# Nanobody variants against an AlpA family transcriptional regulator

The nanobody covered a mostly helical surface of an AlpA family transcriptional regulator from Hyphomicrobiales, where aromatic and aliphatic side chains lay among polar and charged ones. All structures and binding changes described here were computed, and none was confirmed by measurement.

Target sequence: MTNFDQTKIGETGMNSTPYLTGPQVQQRFGISEMSLWRWANDDSLQFPKPMKIRGRKFYRLDEIERWEREQMEARA

Starting binder sequence: QLQLVESGGGLVQAGGSMRLSCAASGTIDSYNFGWHRQAPGKQRELVAKIVFVETTYDDSVKGRFTISRDNTKNTVYLQMNSLKVEDTAVYYCAARVLSNSEYGYWGQGTQVTVSS

Here is the predicted structure of the unmutated complex.
Amino acid sequence: MTNFDQTKIGETGMNSTPYLTGPQVQQRFGISEMSLWRWANDDSLQFPKPMKIRGRKFYRLDEIERWEREQMEARA
Amino acid sequence: QLQLVESGGGLVQAGGSMRLSCAASGTIDSYNFGWHRQAPGKQRELVAKIVFVETTYDDSVKGRFTISRDNTKNTVYLQMNSLKVEDTAVYYCAARVLSNSEYGYWGQGTQVTVSS
Repeated sequence: MTNFDQTKIGETGMNSTPYLTGPQVQQRFGISEMSLWRWANDDSLQFPKPMKIRGRKFYRLDEIERWEREQMEARA
Repeated sequence: QLQLVESGGGLVQAGGSMRLSCAASGTIDSYNFGWHRQAPGKQRELVAKIVFVETTYDDSVKGRFTISRDNTKNTVYLQMNSLKVEDTAVYYCAARVLSNSEYGYWGQGTQVTVSS
């Protein structure tokens, strides 16, 4: 079994990197759709940019995880 | 400007439990939170933080304190169990915006006194 071979609608493996849908990102961070929109449109946050497929937004999991770690490592 | 109001403090016997609440004046989705405490004559210290859904604790409170948040109620909590006299302090809720390294919004504090 490979770590990154499985593909779901929100997880598309390019080099085994899955993708998240907008709702999956919302659930991961515990935020509303409006907040996700606000994050994606605030250049100062450098939030990962989604790709669009037929008007739906998909986020690379590895980019989401990297950005998430940066928020966690910020000093208190 | 986000305003934070702590409540739930008071007097409790050692070994007891207490839950602190931090009510925010607006939506909290884009903020990360920490509970800090300051005992008399000591520096203020971070005891628990929550970044999105991930929690981190100072070693002195691990296994006894639990930070949580309810974004639908714009509220952050600190559940304190197995309280010790050393936990006596003013407890502050603090918030920081995403990507900011420092807490910029502070409540007034709530006193927790643990008697032996």

Numbering is sequential along each chain and follows no antibody scheme. Each mutant was made from, and compared with, the best design up to that point, called the template.

## The CDR loops around target Trp39 and Trp67

Mutant 1 combined K49N in CDR2 with L98K and S101W in CDR3, and predicted affinity declined sharply from the starting design. Binder Leu98 had rested against target Trp39, Leu45 and Trp67, while binder Lys49 and Ser101 only grazed the target's last helix. No reliable complex was obtained. A charge in that hydrophobic patch was a plausible cause, though the edits were not separated.

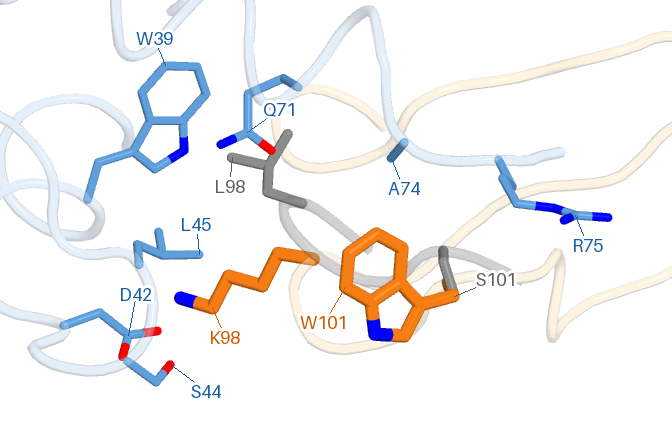
L98K and S101W laid onto the earlier pose near target Trp39, Leu45 and Arg75, with old side chains gray, new ones orange and target residues blue. Dashes in these pictures mark polar contacts in a single prediction; the description keeps to bonds found in a majority of the models.

In mutant 2, the CDR3 edit V97H was expected to raise affinity greatly. Binder Val97 had no steady target contact, and histidine only brushed target Leu45. Nearby, binder Arg96 gained a hydrogen bond to target Gln71 and packing against Ala74 and Ala76, while binder Ser99 lost its hydrogen bonds to that glutamine. The benefit may therefore have come indirectly, from a resettled loop. This mutant became the template.

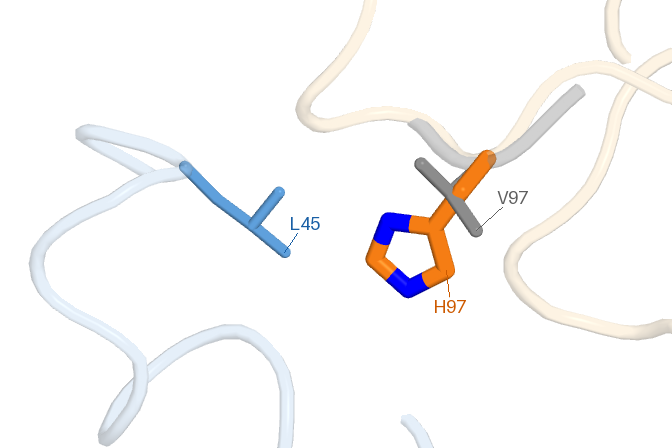
V97H beside target Leu45.

With D29S, F52I and E102G, one in each CDR, the modelled affinity of mutant 3 fell steeply. Binder Asp29 had hydrogen-bonded to target Ser35 and the Ser32 backbone, and binder Glu102 had formed a salt bridge with target Arg75. Binder Phe52 had lain among target Phe29, Trp39, Trp67, Glu68 and Gln71. The mutant could not be placed with confidence, and disturbing any of these sites might have been responsible.

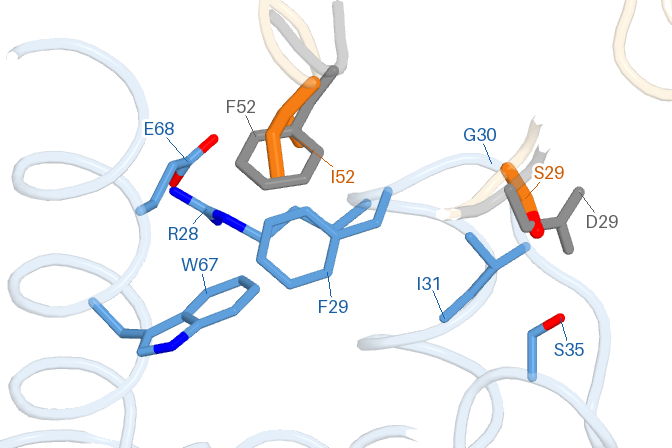
F52I and D29S laid onto the earlier pose near target Phe29, Ile31, Ser35 and Trp67.

Mutant 4 carried F52L and E54R in CDR2, and the affinity prediction was an improvement over the template. Binder Leu52 kept the phenylalanine's partners and added target Met72, which binder residue 54 touched before and after. Binder Asp29 traded target Ile31 and Ser32 for a salt bridge with Arg38 and a backbone hydrogen bond to Trp39, and binder Asn32 bonded to target Gln71. Leucine may have fitted better, or removing a negative charge near target Glu68 may have helped. Both edits were carried forward.

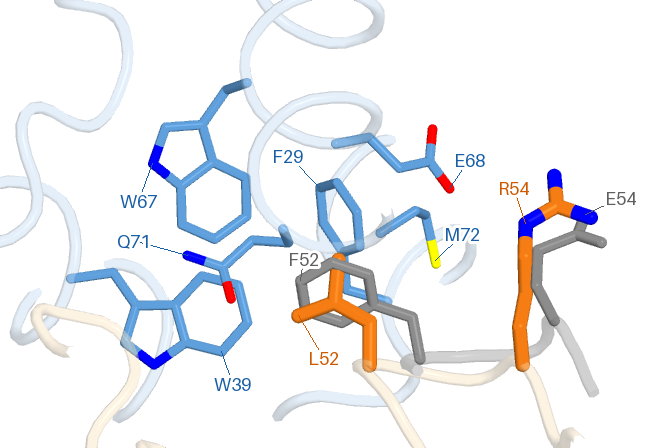
F52L and E54R with target Phe29, Trp39, Trp67, Glu68 and Met72.

R54V and S101V, in mutant 5, were expected to lower affinity. Binder Val54 still touched target Met72, but Val101 replaced the serine's backbone hydrogen bond to target Ala76 with packing against Arg75, possibly a poor exchange. Binder Asp29 also returned to its earlier contacts with target Ile31 and Ser32, and binder Asn32 let go of target Gln71.

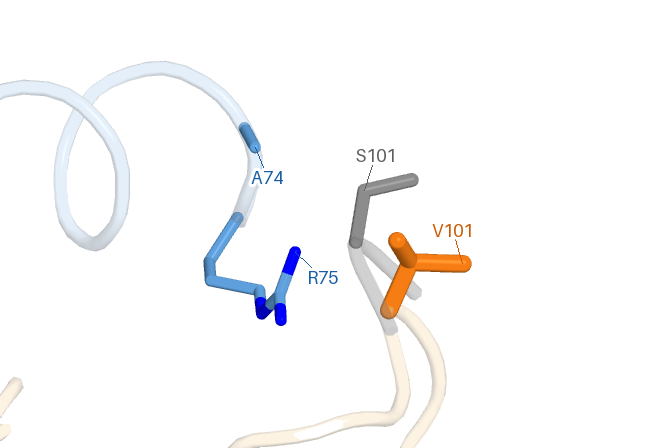
S101V beside target Ala74 and Arg75.

When the binder carried D29S, L52F and V53P in mutant 6, predicted affinity fell a long way. No dependable pose emerged. Serine removed the charge that had paired with target Arg38, and proline, replacing a valine that leaned on target Phe29, may have distorted CDR2. Binder Phe52 had supported a complex earlier, so it seemed unlikely to be the sole cause.

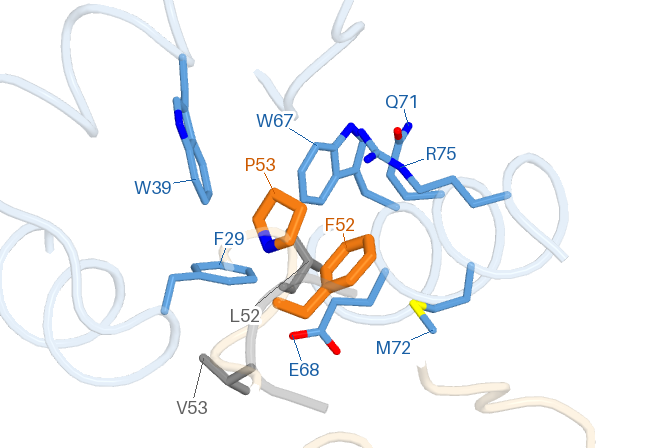
L52F and V53P with target Phe29, Trp39, Trp67 and Met72.

## CDR3 and CDR2 along target Leu45 and Gln71

For mutant 7, with L98R and S101G, the forecast was a large decline in affinity. In the template, binder Leu98 packed against target Trp39, Leu45, Trp67 and Gln71, and binder Ser101 shared a backbone hydrogen bond with target Ala76. The mutant had no convincing placement. Arginine probably suited the nonpolar patch poorly, and glycine may have loosened the loop.

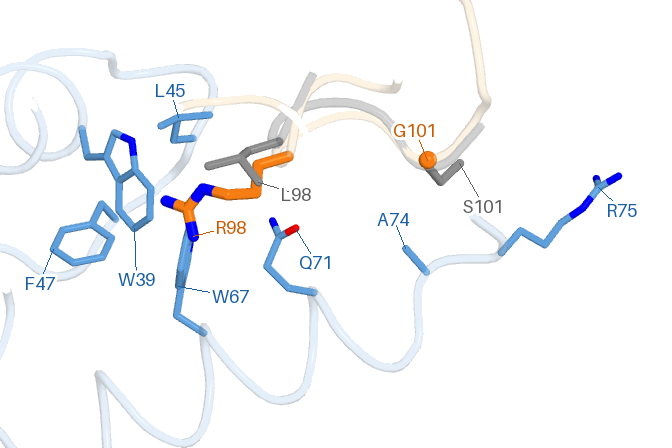
L98R and S101G laid onto the earlier pose near target Trp39, Leu45, Trp67 and Arg75.

L52I, S99G and N100R were together expected to lower affinity in mutant 8. Binder Ile52 kept target Phe29, Trp67 and Gln71 but lost Trp39, Glu68 and Met72. Binder Gly99 gave up the serine's contact with target Ser44, and binder residue 100 had no steady partner in either form. Thinner packing was a reasonable explanation, without singling out an edit.

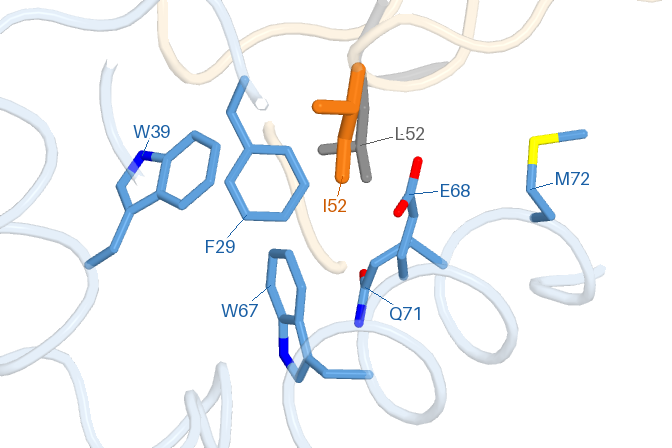
L52I among target Phe29, Trp39, Trp67 and Gln71.

With L98S and S101G in mutant 9, computed affinity dropped sharply. The complex could not be modelled reliably. Serine is small and polar, a poor substitute for leucine against target Trp39, Leu45 and Trp67, although the accompanying glycine may have shared the blame.

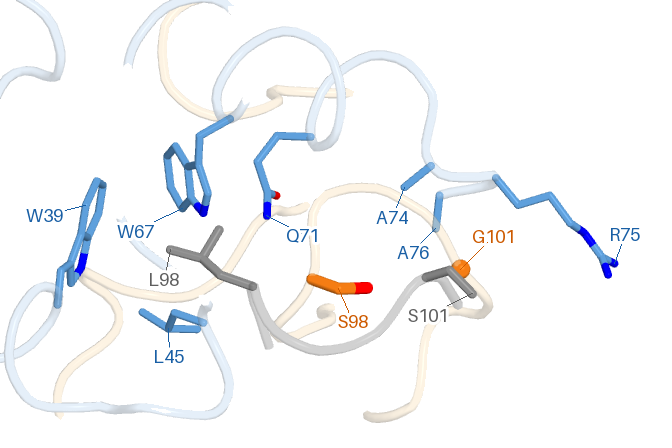
L98S and S101G laid onto the earlier pose near target Trp39, Leu45, Trp67 and Ala76.

Mutant 10 carried only V51Y in CDR2, and predicted affinity declined from the template. Binder Val51 had sat against target Gln71 and Met72. Tyrosine kept the methionine but reached target Arg75 in place of the glutamine, which also lost its bond to binder Asn32. The ring was probably too large for the valine's place.

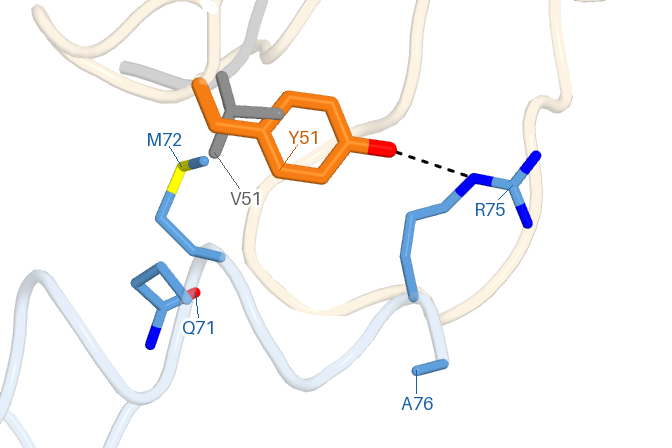
V51Y beside target Gln71, Met72 and Arg75.

## The interface edges near target Ser44 and Arg75

N100R alone, in CDR3 of mutant 11, was expected to lower affinity greatly. Neither side chain held a steady target contact, so direct interactions did not explain the result. Binder Arg96 lost hydrogen bonds to target Gln71 and the Ala76 backbone, which suggested an indirect effect on the loop.

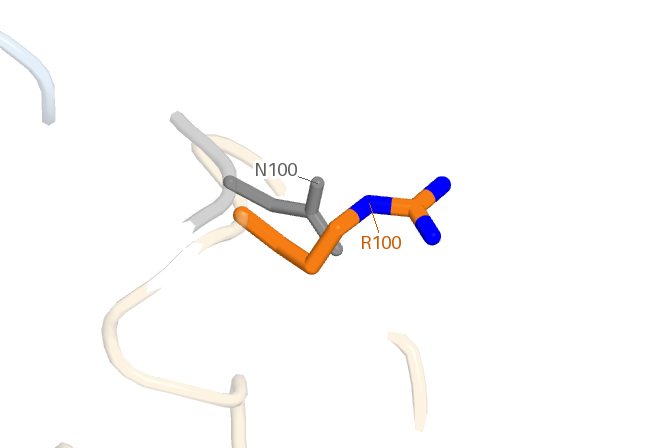
N100R, with no target residue close enough to be drawn.

When mutant 12 brought in N32Y, V53M and E102V, modelled affinity fell heavily. Binder Tyr32 still hydrogen-bonded to target Gln71, and binder Met53 still met target Phe29. Binder Val102, however, could not keep the glutamate's salt bridge with target Arg75. That was the clearest direct loss, but the bulk added by the other edits may also have mattered.

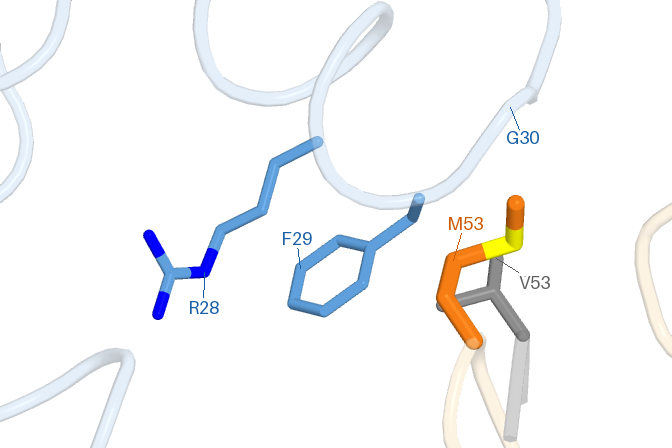
V53M beside target Arg28, Phe29 and Gly30.

Mutant 13 isolated S99G, and the prediction was a decline in affinity. Binder Ser99 had rested on target Ser44, whereas glycine only skimmed target Leu45 and Gln71. Losing that contact and making CDR3 more flexible could both have contributed.

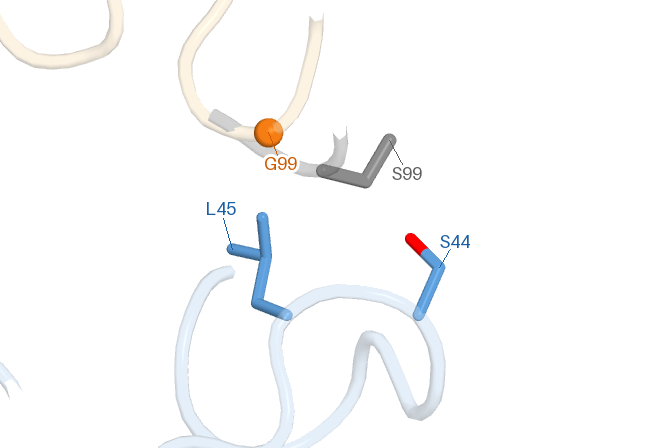
S99G beside target Ser44 and Leu45.

V51M, R54S and S99W in mutant 14 were expected to weaken binding severely. Binder Val51 and Arg54 had both touched target Met72, and binder Ser99 had touched target Ser44. No trustworthy pose was found, so crowding by the new methionine or tryptophan remained a conjecture.

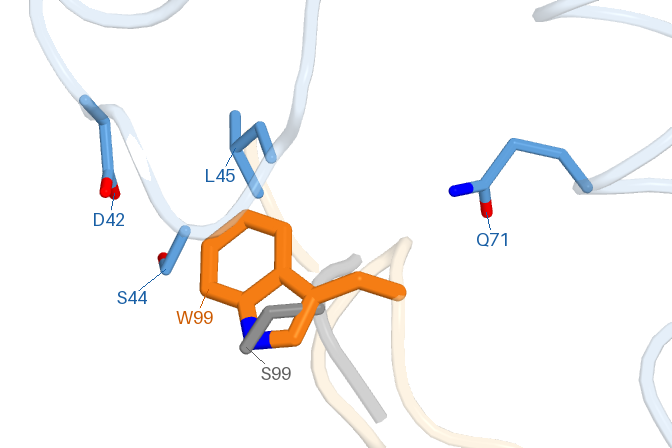
S99W laid onto the earlier pose near target Asp42, Ser44, Leu45 and Gln71.

## CDR1 at target Arg38 and CDR2 at target Glu68

With D29S and S101G, the predicted affinity of mutant 15 fell far below the template's. Binder Ser29 kept a hydrogen bond to target Ser35 but lost the Arg38 salt bridge and the backbone bond to Trp39. Binder Gly101 no longer bonded to target Ala76, and binder Asn32 and Arg96 lost their bonds to target Gln71. The loss of polar contacts in both loops probably accounted for the drop.

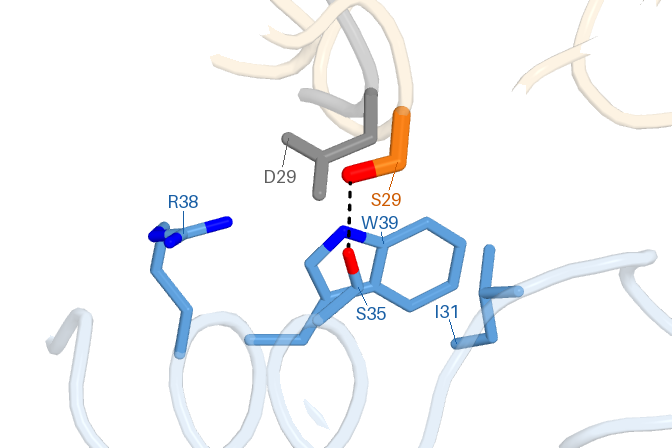
D29S with target Ile31, Ser35, Arg38 and Trp39.

Mutant 16 paired T27Q with V51L, for a large predicted decline in affinity. Binder residue 27 made only glancing contact around target Arg38 in either form. Binder Leu51 kept target Met72 but lost Gln71, as tyrosine had. This again suggested a site suited to valine, though the contacts hardly explained the size of the decline.

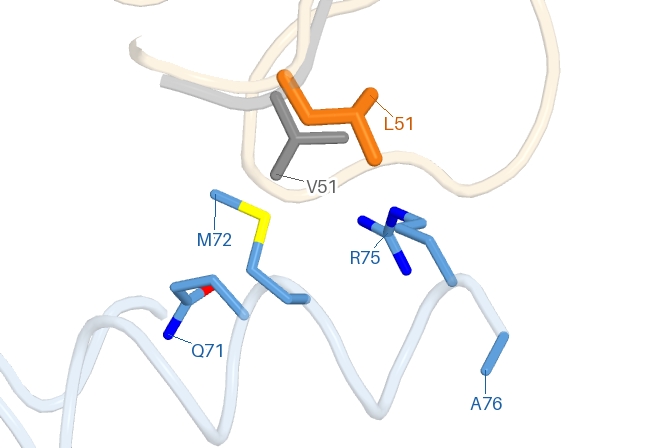
V51L beside target Gln71, Met72 and Arg75.

S30D, R54M and N100R in mutant 17 were expected to raise affinity. Binder Asp30 kept the serine's hydrogen bond to target Trp39 and took over the Arg38 salt bridge from binder Asp29, which returned to target Ile31 and Ser32. Binder Met54 packed against target Glu68 as well as Met72, and the backbone of binder Arg100 bonded to target Arg75. Since N100R alone had done badly, the other edits may have outweighed it or changed its surroundings. All three entered the template.

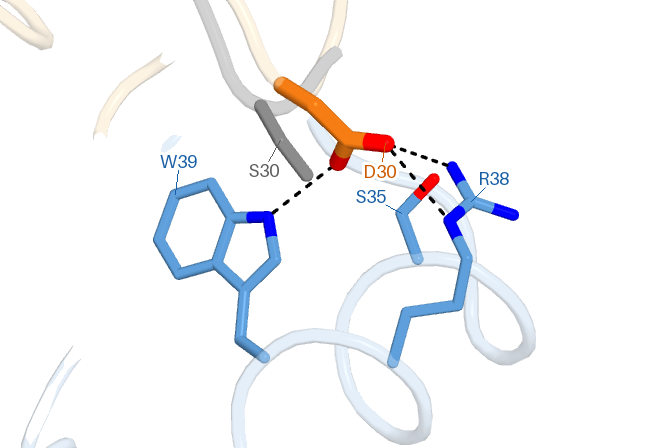
S30D with target Ser35, Arg38 and Trp39.

When the binder carried D29Q and L52N in mutant 18, computed affinity fell steeply. Binder Gln29 kept target Ile31 and Ser32 but lost Ser35. Binder Asn52 still touched target Phe29 and hydrogen-bonded to Glu68, but left Trp39, Trp67 and Gln71. Binder Val53 also lost target Phe29. The new polar bond apparently could not make up for these losses.

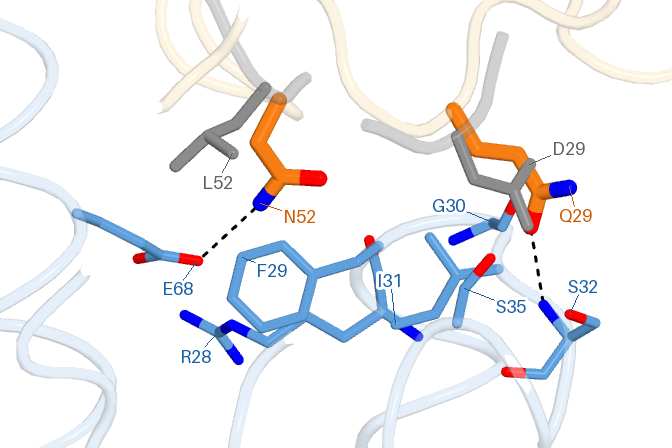
D29Q and L52N with target Phe29, Ile31, Ser32, Ser35 and Glu68.

Mutant 19 carried L52I alone, and predicted affinity declined from the template. Binder Ile52 retained target Phe29, Trp39, Trp67 and Gln71 but lost Glu68. Isoleucine matches leucine in size but branches nearer the backbone, so shape appeared to matter here as well as hydrophobicity.

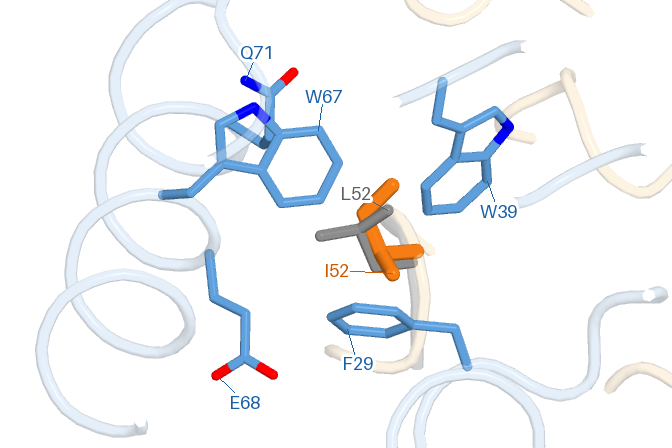
L52I among target Phe29, Trp39, Trp67, Glu68 and Gln71.

## The whole interface

Mutant 17 was the best design overall, with a confidently modelled interface and far better predicted binding than the start. It differed from the start by S30D, F52L, E54M, V97H and N100R.

Final binder sequence: QLQLVESGGGLVQAGGSMRLSCAASGTIDDYNFGWHRQAPGKQRELVAKIVLVMTTYDDSVKGRFTISRDNTKNTVYLQMNSLKVEDTAVYYCAARHLSRSEYGYWGQGTQVTVSS

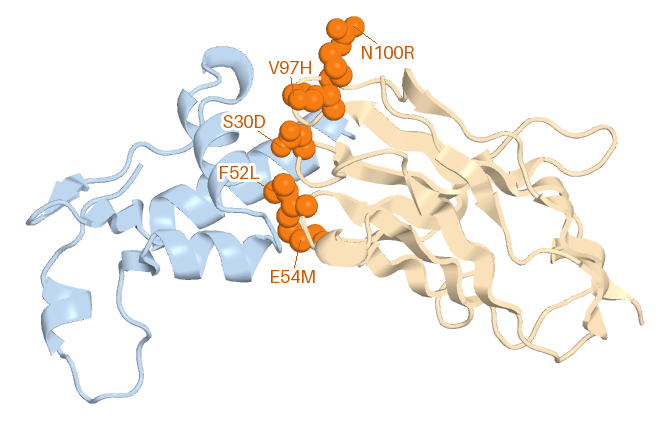
The whole final complex, with the target pale blue, the binder pale orange and side chains that differ from the start as orange spheres.

The predictions favored a hydrophobic center, with binder Leu52 against target Phe29, Trp39 and Trp67, and binder Leu98 against target Trp39 and Leu45. Beside it they favored a compact Val51 on target Gln71 and Met72, with binder Val53 and Met54 completing the packing. In CDR1 they favored aspartates at 29 and 30, facing target Ser35 and Arg38. In CDR3 they favored histidine at 97, the only gain traced to a single edit, and serine over glycine at 99.

Single edits argued against tyrosine at binder position 51 and isoleucine at 52, and Arg100 featured in an improvement only alongside S30D and R54M. On the less direct evidence of combined edits, the predictions also favored avoiding polar or charged side chains at binder positions 52 and 98, glycine at 101, and removal of the acids at 29 and 102.